Engineer: The target is a hemerythrin domain-containing protein from Brevundimonas. Its helical surface mixes greasy side chains with small residues and exposed acids. How does a minibinder cover the nonpolar parts without burying charges unpaired?

The target sequence is: MIQTHELSSQHALIMDQSRRLSGLVADVGSRGDAMVVRRLMEAIDGLLVQHLSIEDGHLYPALMKSGDPEMRDTAMSAFEDMGGLCAVWAHYRDHWTTDRILSDPRRFRTATDDIIGALSLRIAMEESVLYPAFDALQSGNRGTSAAA

The starting binder is: DLSRMLKRFGRFFAKFIAKRFGLSKEEAEEIEKEMEDFLERSPGKSSFEAAEDFISLLKEVQDEFR

A model of the two together, with the target as the first chain:
């Protein structure tokens, strides 16, 4: 069972760490800096991969199978645009080793900025549109789940 | 590509708001245009800064129709 309030809590943690990453990459100059950045990327990876796996494997399919044609169309369009984010993140994580960060910090900053931008947009769309739509599908269950 | 994602999100959001609040086709097109104009006003910003500003615009638009 998916609870969107837990997914939203994960969003907050992910975005907090992503803003920290954005701040750190602006000033990467030493190997020590790059190693700290790598540790933060690994921490974000742990939060993000599990989170996106739940959404891509359960949340999006549920919306795409709903009886509401507009909800299905909305979810399919969003998934077409953003469903590849997990793979894009994995490539980014694997590509930007400590050595590569040090050898081309400008490209690293741009790549980091792009992936965090994409992530924040996915989160905003989920929070503003998809999570309310999913909660509406389970409105009866929410009443019974309040006793938990 | 961030630019492509922003444009599609803007159109998607405009449709959602239009349906949720019973807006006319013209009102929906105005929201979409406002979001496109926002993207053109933000040259030179980093991708993350542009995304954050765009998200702030979404919240303002949403509040206009409550």
């Amino acid at each position: 069972m998916i609870q969107t309030h837990e997914l939203s809590s994960q969003h907050a943690l992910i975005m907090d760490q992503s803003r920290r990453l954005s701040g750190l990459v602006a000033d990467v100059g030493s190997r020590g800096d790059a190693m700290v950045v790598r540790r933060l990327m690994e921490a974000i990876d742990g939060l993000l991969v599990q989170h996106l796996s739940i959404e891509d494997g359960h949340l999006y399919p549920a919306l795409m199978k709903s009886g509401d044609p507009e909800m299905r169309d909305t979810a399919m369009s969003a998934f077409e645009d953003m469903g590849g984010l997990c793979a894009v993140w994995a490539h980014y994580r694997d590509h930007w080793t400590t050595d590569r960060i040090l050898s081309d910090p400008r490209r690293f900053r741009t790549a980091t900025d792009d992936i965090i931008g994409a992530l924040s947009l996915r989160i905003a769309m989920e929070e503003s549109v998809l999570y309310p739509a999913f909660d509406a599908l389970q409105s009866g269950n929410r009443g019974t789940s309040a006793a938990a | 590509d961030l630019s492509r994602m922003l444009k599609r999100f803007g159109r998607f959001f405009a449709k959602f708001i239009a349906k949720r609040f019973g807006l006319s086709k013209e009102e929906a097109e105005e929201i979409e245009k406002e979001m496109e104009d926002f993207l053109e006003r933000s040259p030179g910003k980093s991708s993350f800064e542009a995304a954050e500003d765009f998200i702030s615009l979404l919240k303002e638009v949403q509040d206009e129709f409550r």

Analyst: The binder lays its first and third helices across that surface. All structures and effects on binding here are computed, with none measured. Each step mutates the reference, meaning the best binder so far.

Engineer: The first step is F9M/S47Q/I55A. Binder F9 rests on target L121, A124 and M125, S47 hydrogen-bonds to D113 and D114, and I55 meets S120 and A124.

Analyst: Predicted stability is essentially unchanged, so the reference stays. M9 trades target A124 for M82, Q47 loses the D114 bond, and A55 only grazes A124. New contacts from binder F48 and L58 may compensate.

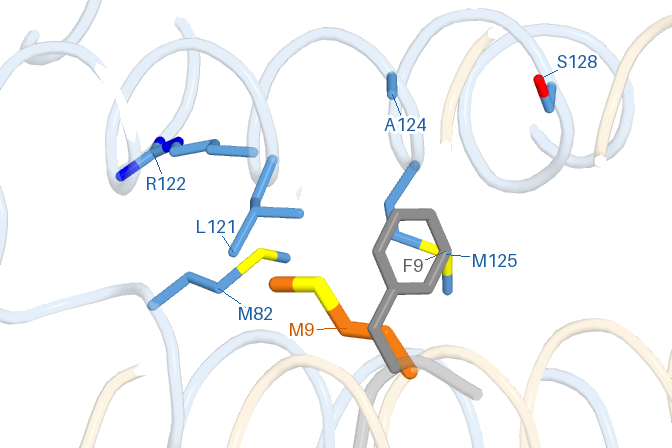
F9M near target M82, L121 and M125, with the old side chain gray, the new one orange and target residues blue. These views use one predicted model apiece and draw its polar contacts as dashes; the text follows the consensus of the predictions, so the two can differ.

Engineer: What about L2F/L6I/K19R/S47N? Binder L2 and L6 lie against target L121, K19 pairs with D68 and E70, and S47 bonds to D113 and D114.

Analyst: That is a large predicted gain, and it becomes the reference. F2 covers target G117 as well as L121, plausibly because glycine leaves room for a ring. I6 keeps L121, binder R19 keeps the salt bridges and leans on E70, and N47 retains the backbone bond to D113. No single mutation can take the credit.

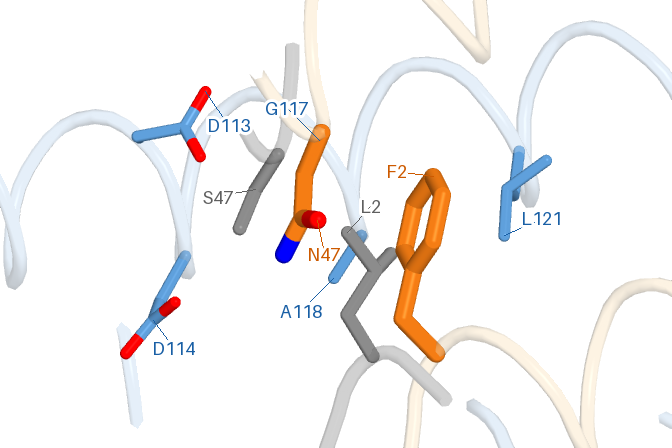
S47N and L2F beside target D113, D114, G117 and L121.

Engineer: Next is F48T/Q62I. Binder F48 nestles among target M15, S18, R19, S22, I116 and S120, while Q62 bonds to the backbone of S128.

Analyst: The pair is predicted to destabilize the complex. T48 adds a hydrogen bond to target D113 but keeps only I116 from that pocket, and I62 loses contact. Threonine is probably too small to replace the ring.

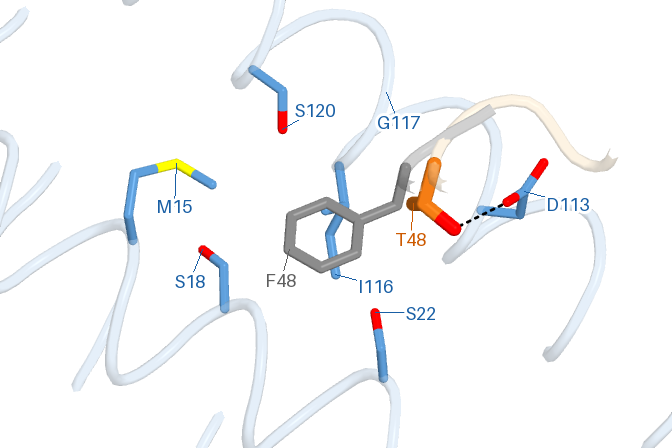
F48T among target M15, S18, S22, D113 and I116.

Engineer: And I6V/F9M/K15E/E52K? Binder I6 touches target L121, F9 touches A124 and M125, K15 grazes E70, and E52 pairs with the target's R19.

Analyst: A large predicted loss, with no reliable binding arrangement. Both charge reversals put like charges near each other, a possible cause, though there are no dependable contacts to check.

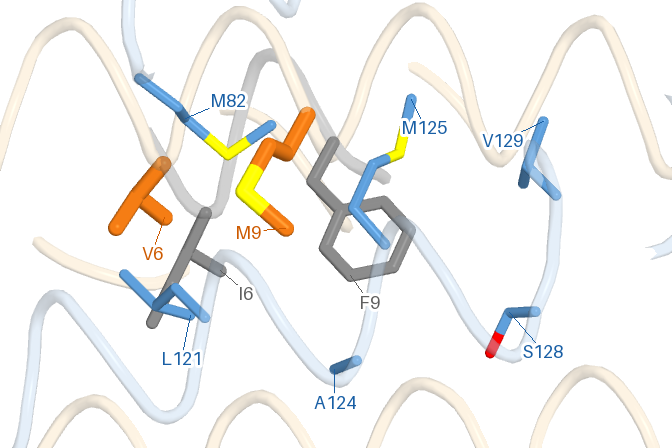
F9M and I6V near target L121, A124 and M125.

Engineer: Consider F2S/F16V/S46I/L58Q. Binder F2 covers target G117 and L121, and F16 covers M71, V129 and P132. S46 is barely against D113, as is L58 against A124 and S128.

Analyst: These are predicted to destabilize the complex severely, leaving the binder's placement uncertain. Removing rings from both ends of the first helix may cost too much nonpolar coverage.

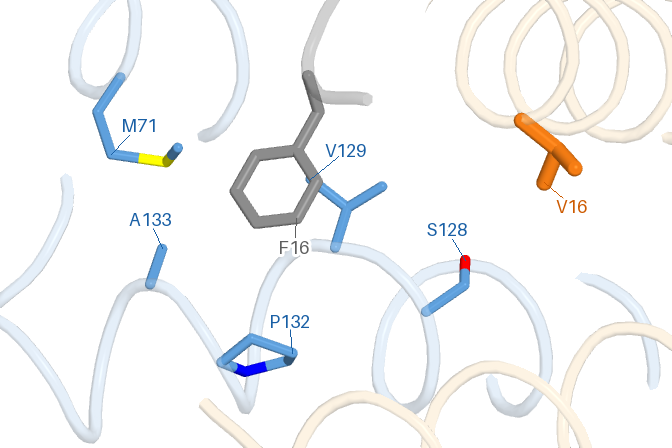
F16V, with the variant laid onto the earlier design's pose, near target M71, V129 and P132.

Engineer: What of R4E/F12L/F13V/D53E? Binder F12 sits on target T74, S77 and M125, and F13 on S128 and V129. R4 and D53 have no lasting contact.

Analyst: The result is a predicted loss. L12 gives up target S77, while V13 and binder Q62 both lose S128. Thinner packing around that serine may contribute.

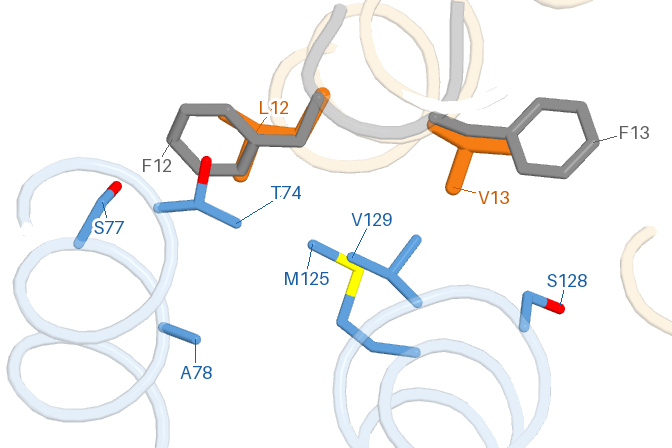
F12L and F13V beside target T74, S77, S128 and V129.

Engineer: Then F2Y/F16T/F48H. Binder F2 lies on target G117 and L121, F16 on M71, V129 and P132, and F48 in the pocket by I116.

Analyst: The predicted loss is large, and no trustworthy pose emerges. Each mutation brings a polar group to a packing surface, where shedding water may go unrewarded.

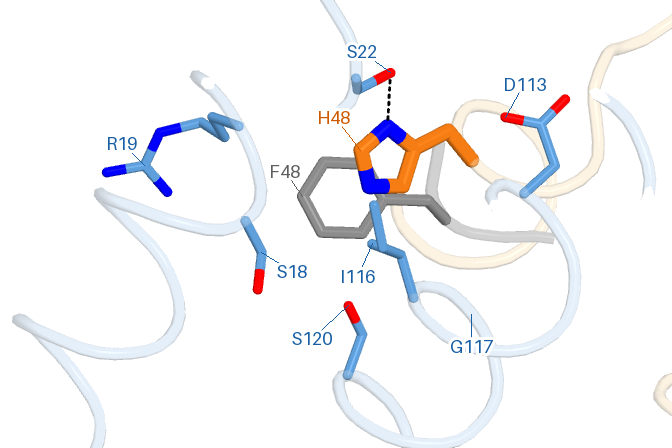
F48H among target S18, R19, S22 and I116.

Engineer: How about F9L/F13V/R19K? Binder F9 contacts target A124 and M125, F13 contacts S128 and V129, and binder R19 bridges to D68 and E70.

Analyst: This is predicted to destabilize the complex. L9 swaps target A124 for L121, V13 loses S128, and K19 pairs only with E70. The lost contacts at positions 13 and 19 are plausible causes.

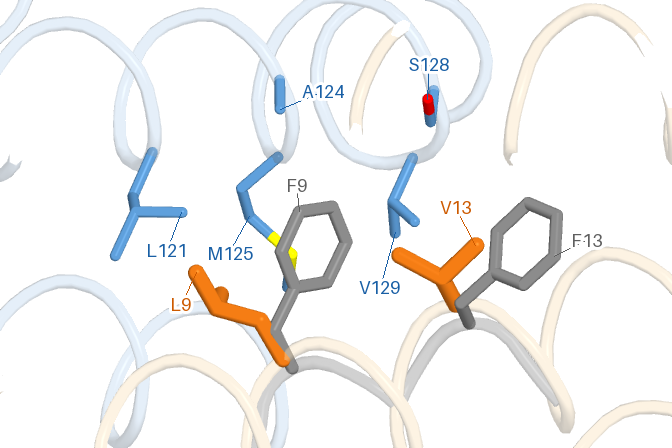
F9L and F13V near target L121, M125, S128 and V129.

Engineer: Take I6L/F12Y/F13H. Binder I6 meets target L121, F12 meets T74, S77 and M125, and F13 meets S128 and V129.

Analyst: Predicted stability falls sharply. L6 keeps its contact and Y12 even adds a hydrogen bond to target S77, but H13 only skims S128 and V129. Position 13 seems to want a large nonpolar group.

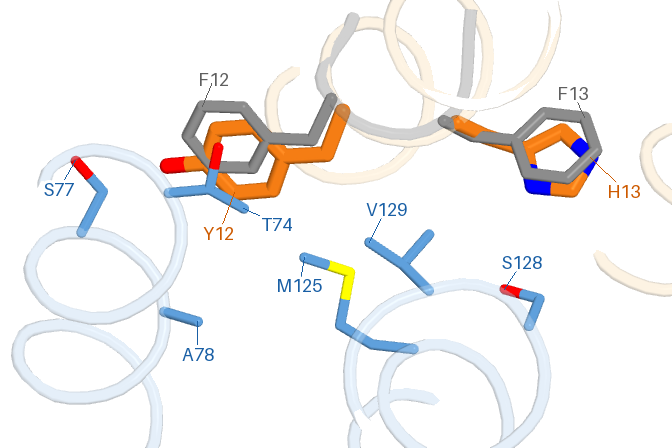
F12Y and F13H beside target T74, S77, S128 and V129.

Engineer: Next comes M5Q/F9L/S46N/E52R. Binder M5 rests on target M82 and L121, and F9 on A124 and M125. S46 grazes D113, and E52 pairs with target R19.

Analyst: Together they give a large predicted loss. Q5 makes only glancing contact, L9 shifts toward target L121, and R52 loses the salt bridge. N46 bonds to D113, but binder N47 lets go of it. Placing arginine near the target's arginine may add repulsion.

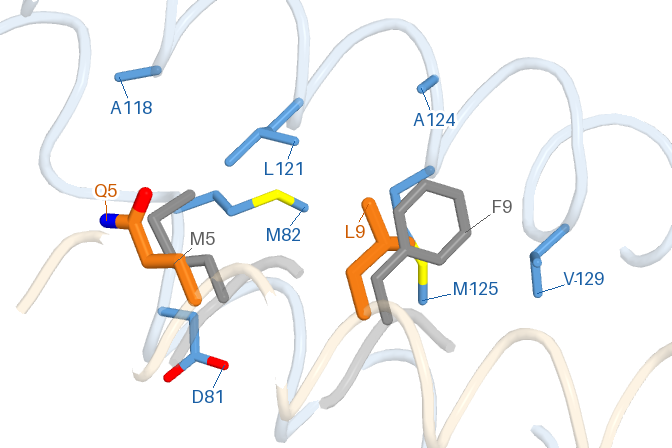
F9L and M5Q near target D81, M82, L121 and M125.

Engineer: And M5K/F9W? Again, binder M5 touches target M82 and L121, and F9 touches A124 and M125.

Analyst: The pair is predicted to stabilize the complex and becomes the reference. W9 reaches target T74 and A78 while keeping M125, and K5 still lies along L121. The broader ring may help span neighbouring target helices, and lysine may suit the nearby acid D81, but their shares are unknown.

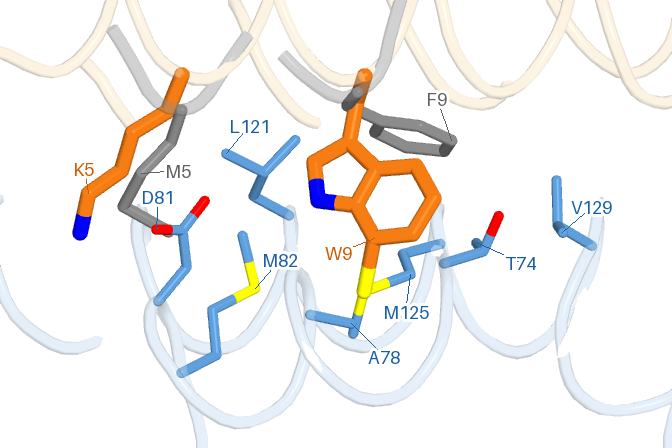
F9W and M5K among target T74, A78, D81, L121 and M125.

Engineer: What about F12L/F13V/S46G/Q62A? Binder F12 now touches target T74 and S77, F13 touches S128 and V129, S46 bonds to D113, and Q62 bonds to S128.

Analyst: That brings a predicted loss. L12 and A62 lose contact, G46 drops its bond, and V13 trades target S128 for M125. Binder W9 moves toward D81, apparently too little compensation for so many smaller side chains.

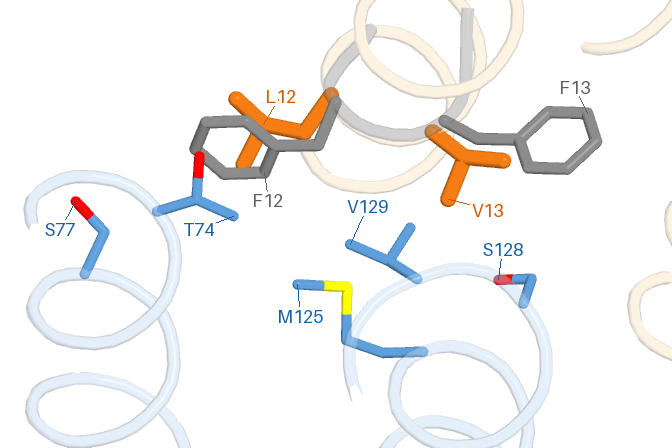
F13V and F12L near target T74, S77, S128 and V129.

Engineer: Consider K5Q/K15E/F48D. Binder K5 lies along target L121, K15 brushes E70, and F48 occupies the pocket by I116.

Analyst: They are predicted to destabilize the complex greatly, with no settled pose. Aspartate would probably leave the pocket underfilled and put a charge near target D113. E15 could also repel target E70.

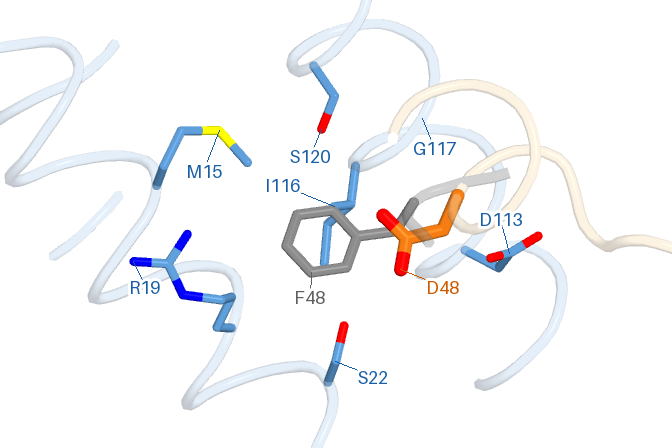
F48D among target M15, R19, D113 and I116.

Engineer: Then W9F/F16D/R19H/L58T. Binder W9 touches target T74, A78 and M125, and F16 touches V129 and P132. Binder R19 pairs with D68 and E70, and L58 meets A124 and S128.

Analyst: A predicted loss follows. F9 settles on target M82, L121 and M125, but D16 loses P132, T58 loses A124, and H19 forms no salt bridge. An acid likely suits the nonpolar patch at V129 poorly.

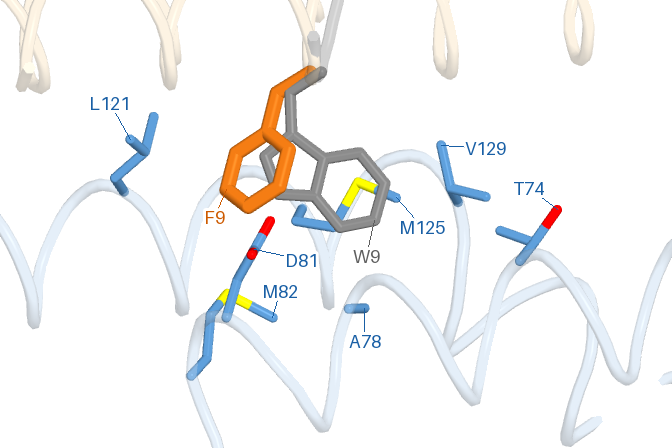
W9F near target T74, A78, M82, L121 and M125.

Engineer: How does F12W/K15M fare? Binder F12 rests on target T74 and S77, and K15 just reaches E70.

Analyst: It is predicted to destabilize the complex. W12 keeps only target T74, and M15 on the binder still just skims E70. A second tryptophan may fit badly beside binder W9, or the lost positive charge may matter.

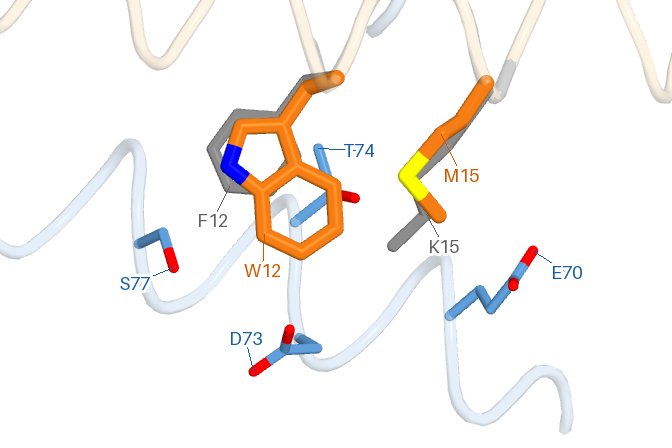
F12W and K15M beside target E70, T74 and S77.

Engineer: Next is W9L/F12L/I55G. Binder W9 contacts target T74, A78 and M125, F12 contacts T74 and S77, and I55 contacts M15 and A124.

Analyst: This is a predicted gain, and the new reference. L9 fits against target D81, M82, L121 and M125, while L12 covers T74, S77, A78 and M125. G55 hardly touches A124, yet binder N47 gains a bond to D114 and F48 reaches G117. Each leucine appears earlier in losing combinations, so they may work as a pair, or glycine may let the helices seat differently.

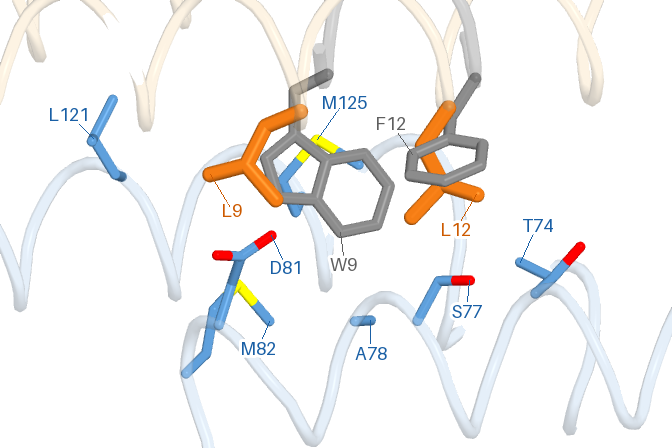
W9L and F12L among target T74, A78, M82, L121 and M125.

Engineer: What of K5S/F16V/F48E/F54V? Binder K5 bonds to the backbone of target D81 and touches L121. F16 covers V129, F48 fills its pocket, and F54 covers L121 and M125.

Analyst: The predicted loss is large. S5 loses the bond and V54 loses contact, though V16 keeps target V129. E48 bonds to S22 but abandons most of the pocket and sits near the like-charged D113. Repulsion and reduced packing probably both contribute.

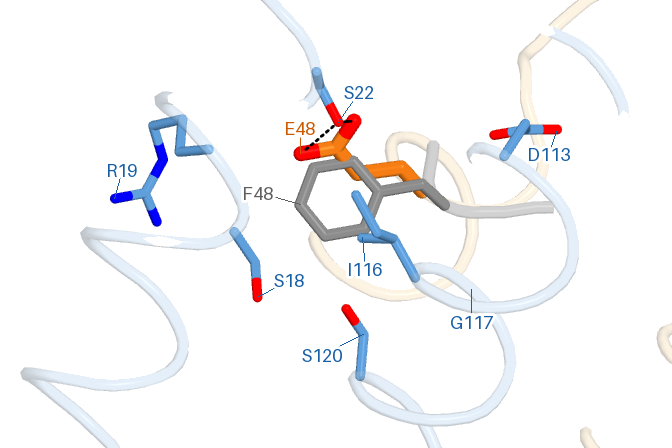
F48E among target S22, D113, I116 and S120.

Engineer: And R4E/R66S? Neither binder arginine keeps contact with the target.

Analyst: Predicted stability stays about level, and the reference stands. The replacements make no lasting contact either, which suggests some freedom of charge away from the interface.

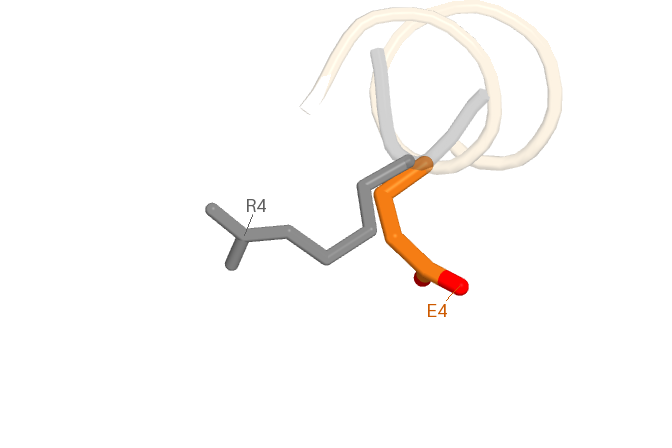
R4E, with no target residue close enough to be drawn.

Engineer: Take L9M/E52L/Q62V. Binder L9 touches target D81, M82, L121 and M125. E52 meets target M15 and pairs with its R19, and Q62 bonds to S128.

Analyst: There is no clear predicted change, so the reference is kept. M9 preserves leucine's contacts, while L52 loses the salt bridge and V62 loses contact. Those polar links therefore look dispensable in this combination.

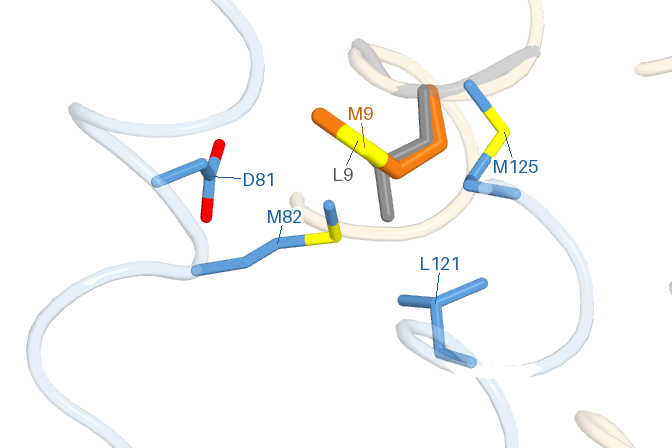
L9M beside target D81, M82, L121 and M125.

Engineer: Which design is best overall?

Analyst: The one carrying L2F/M5K/L6I/F9L/F12L/K19R/S47N/I55G, a large predicted gain over the start, with a confidently modelled interface.

Its sequence is: DFSRKIKRLGRLFAKFIARRFGLSKEEAEEIEKEMEDFLERSPGKSNFEAAEDFGSLLKEVQDEFR

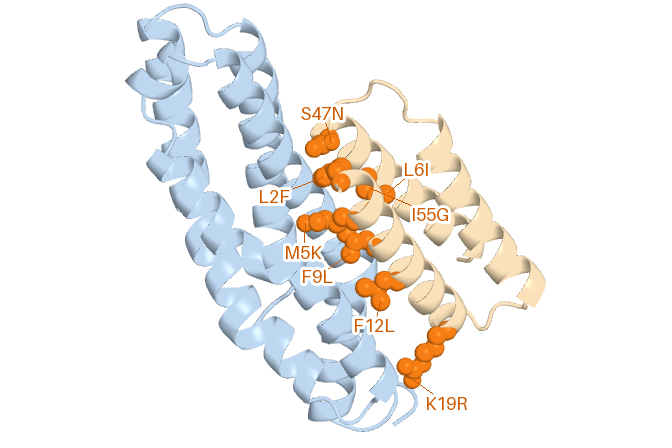
The final complex, with the target pale blue, the binder pale orange and side chains that differ from the start as orange spheres.

Engineer: So what does this target want from a binder?

Analyst: The predictions favor nonpolar coverage of target L121 and M125, supplied by binder F2, I6, L9, L12 and F54. Positions 9 and 12 seem best chosen together, with leucine or methionine at 9 beside leucine at 12. Phenylalanine is favored at 48, in the pocket by target I116, and at 13 and 16, over V129. Every variant replacing one of those three is a predicted loss, although always alongside other mutations.

Around that core, the favored design places binder K5 and R8 by target D81, binder R19 by E70, and N47 by D113 and D114. Position 55 can be small, and the polar contacts at 52 and 62 appear optional. The predictions argue against shrinking the key rings or making them polar, and against putting acids near target E70 or D113 or positive charges near target R19.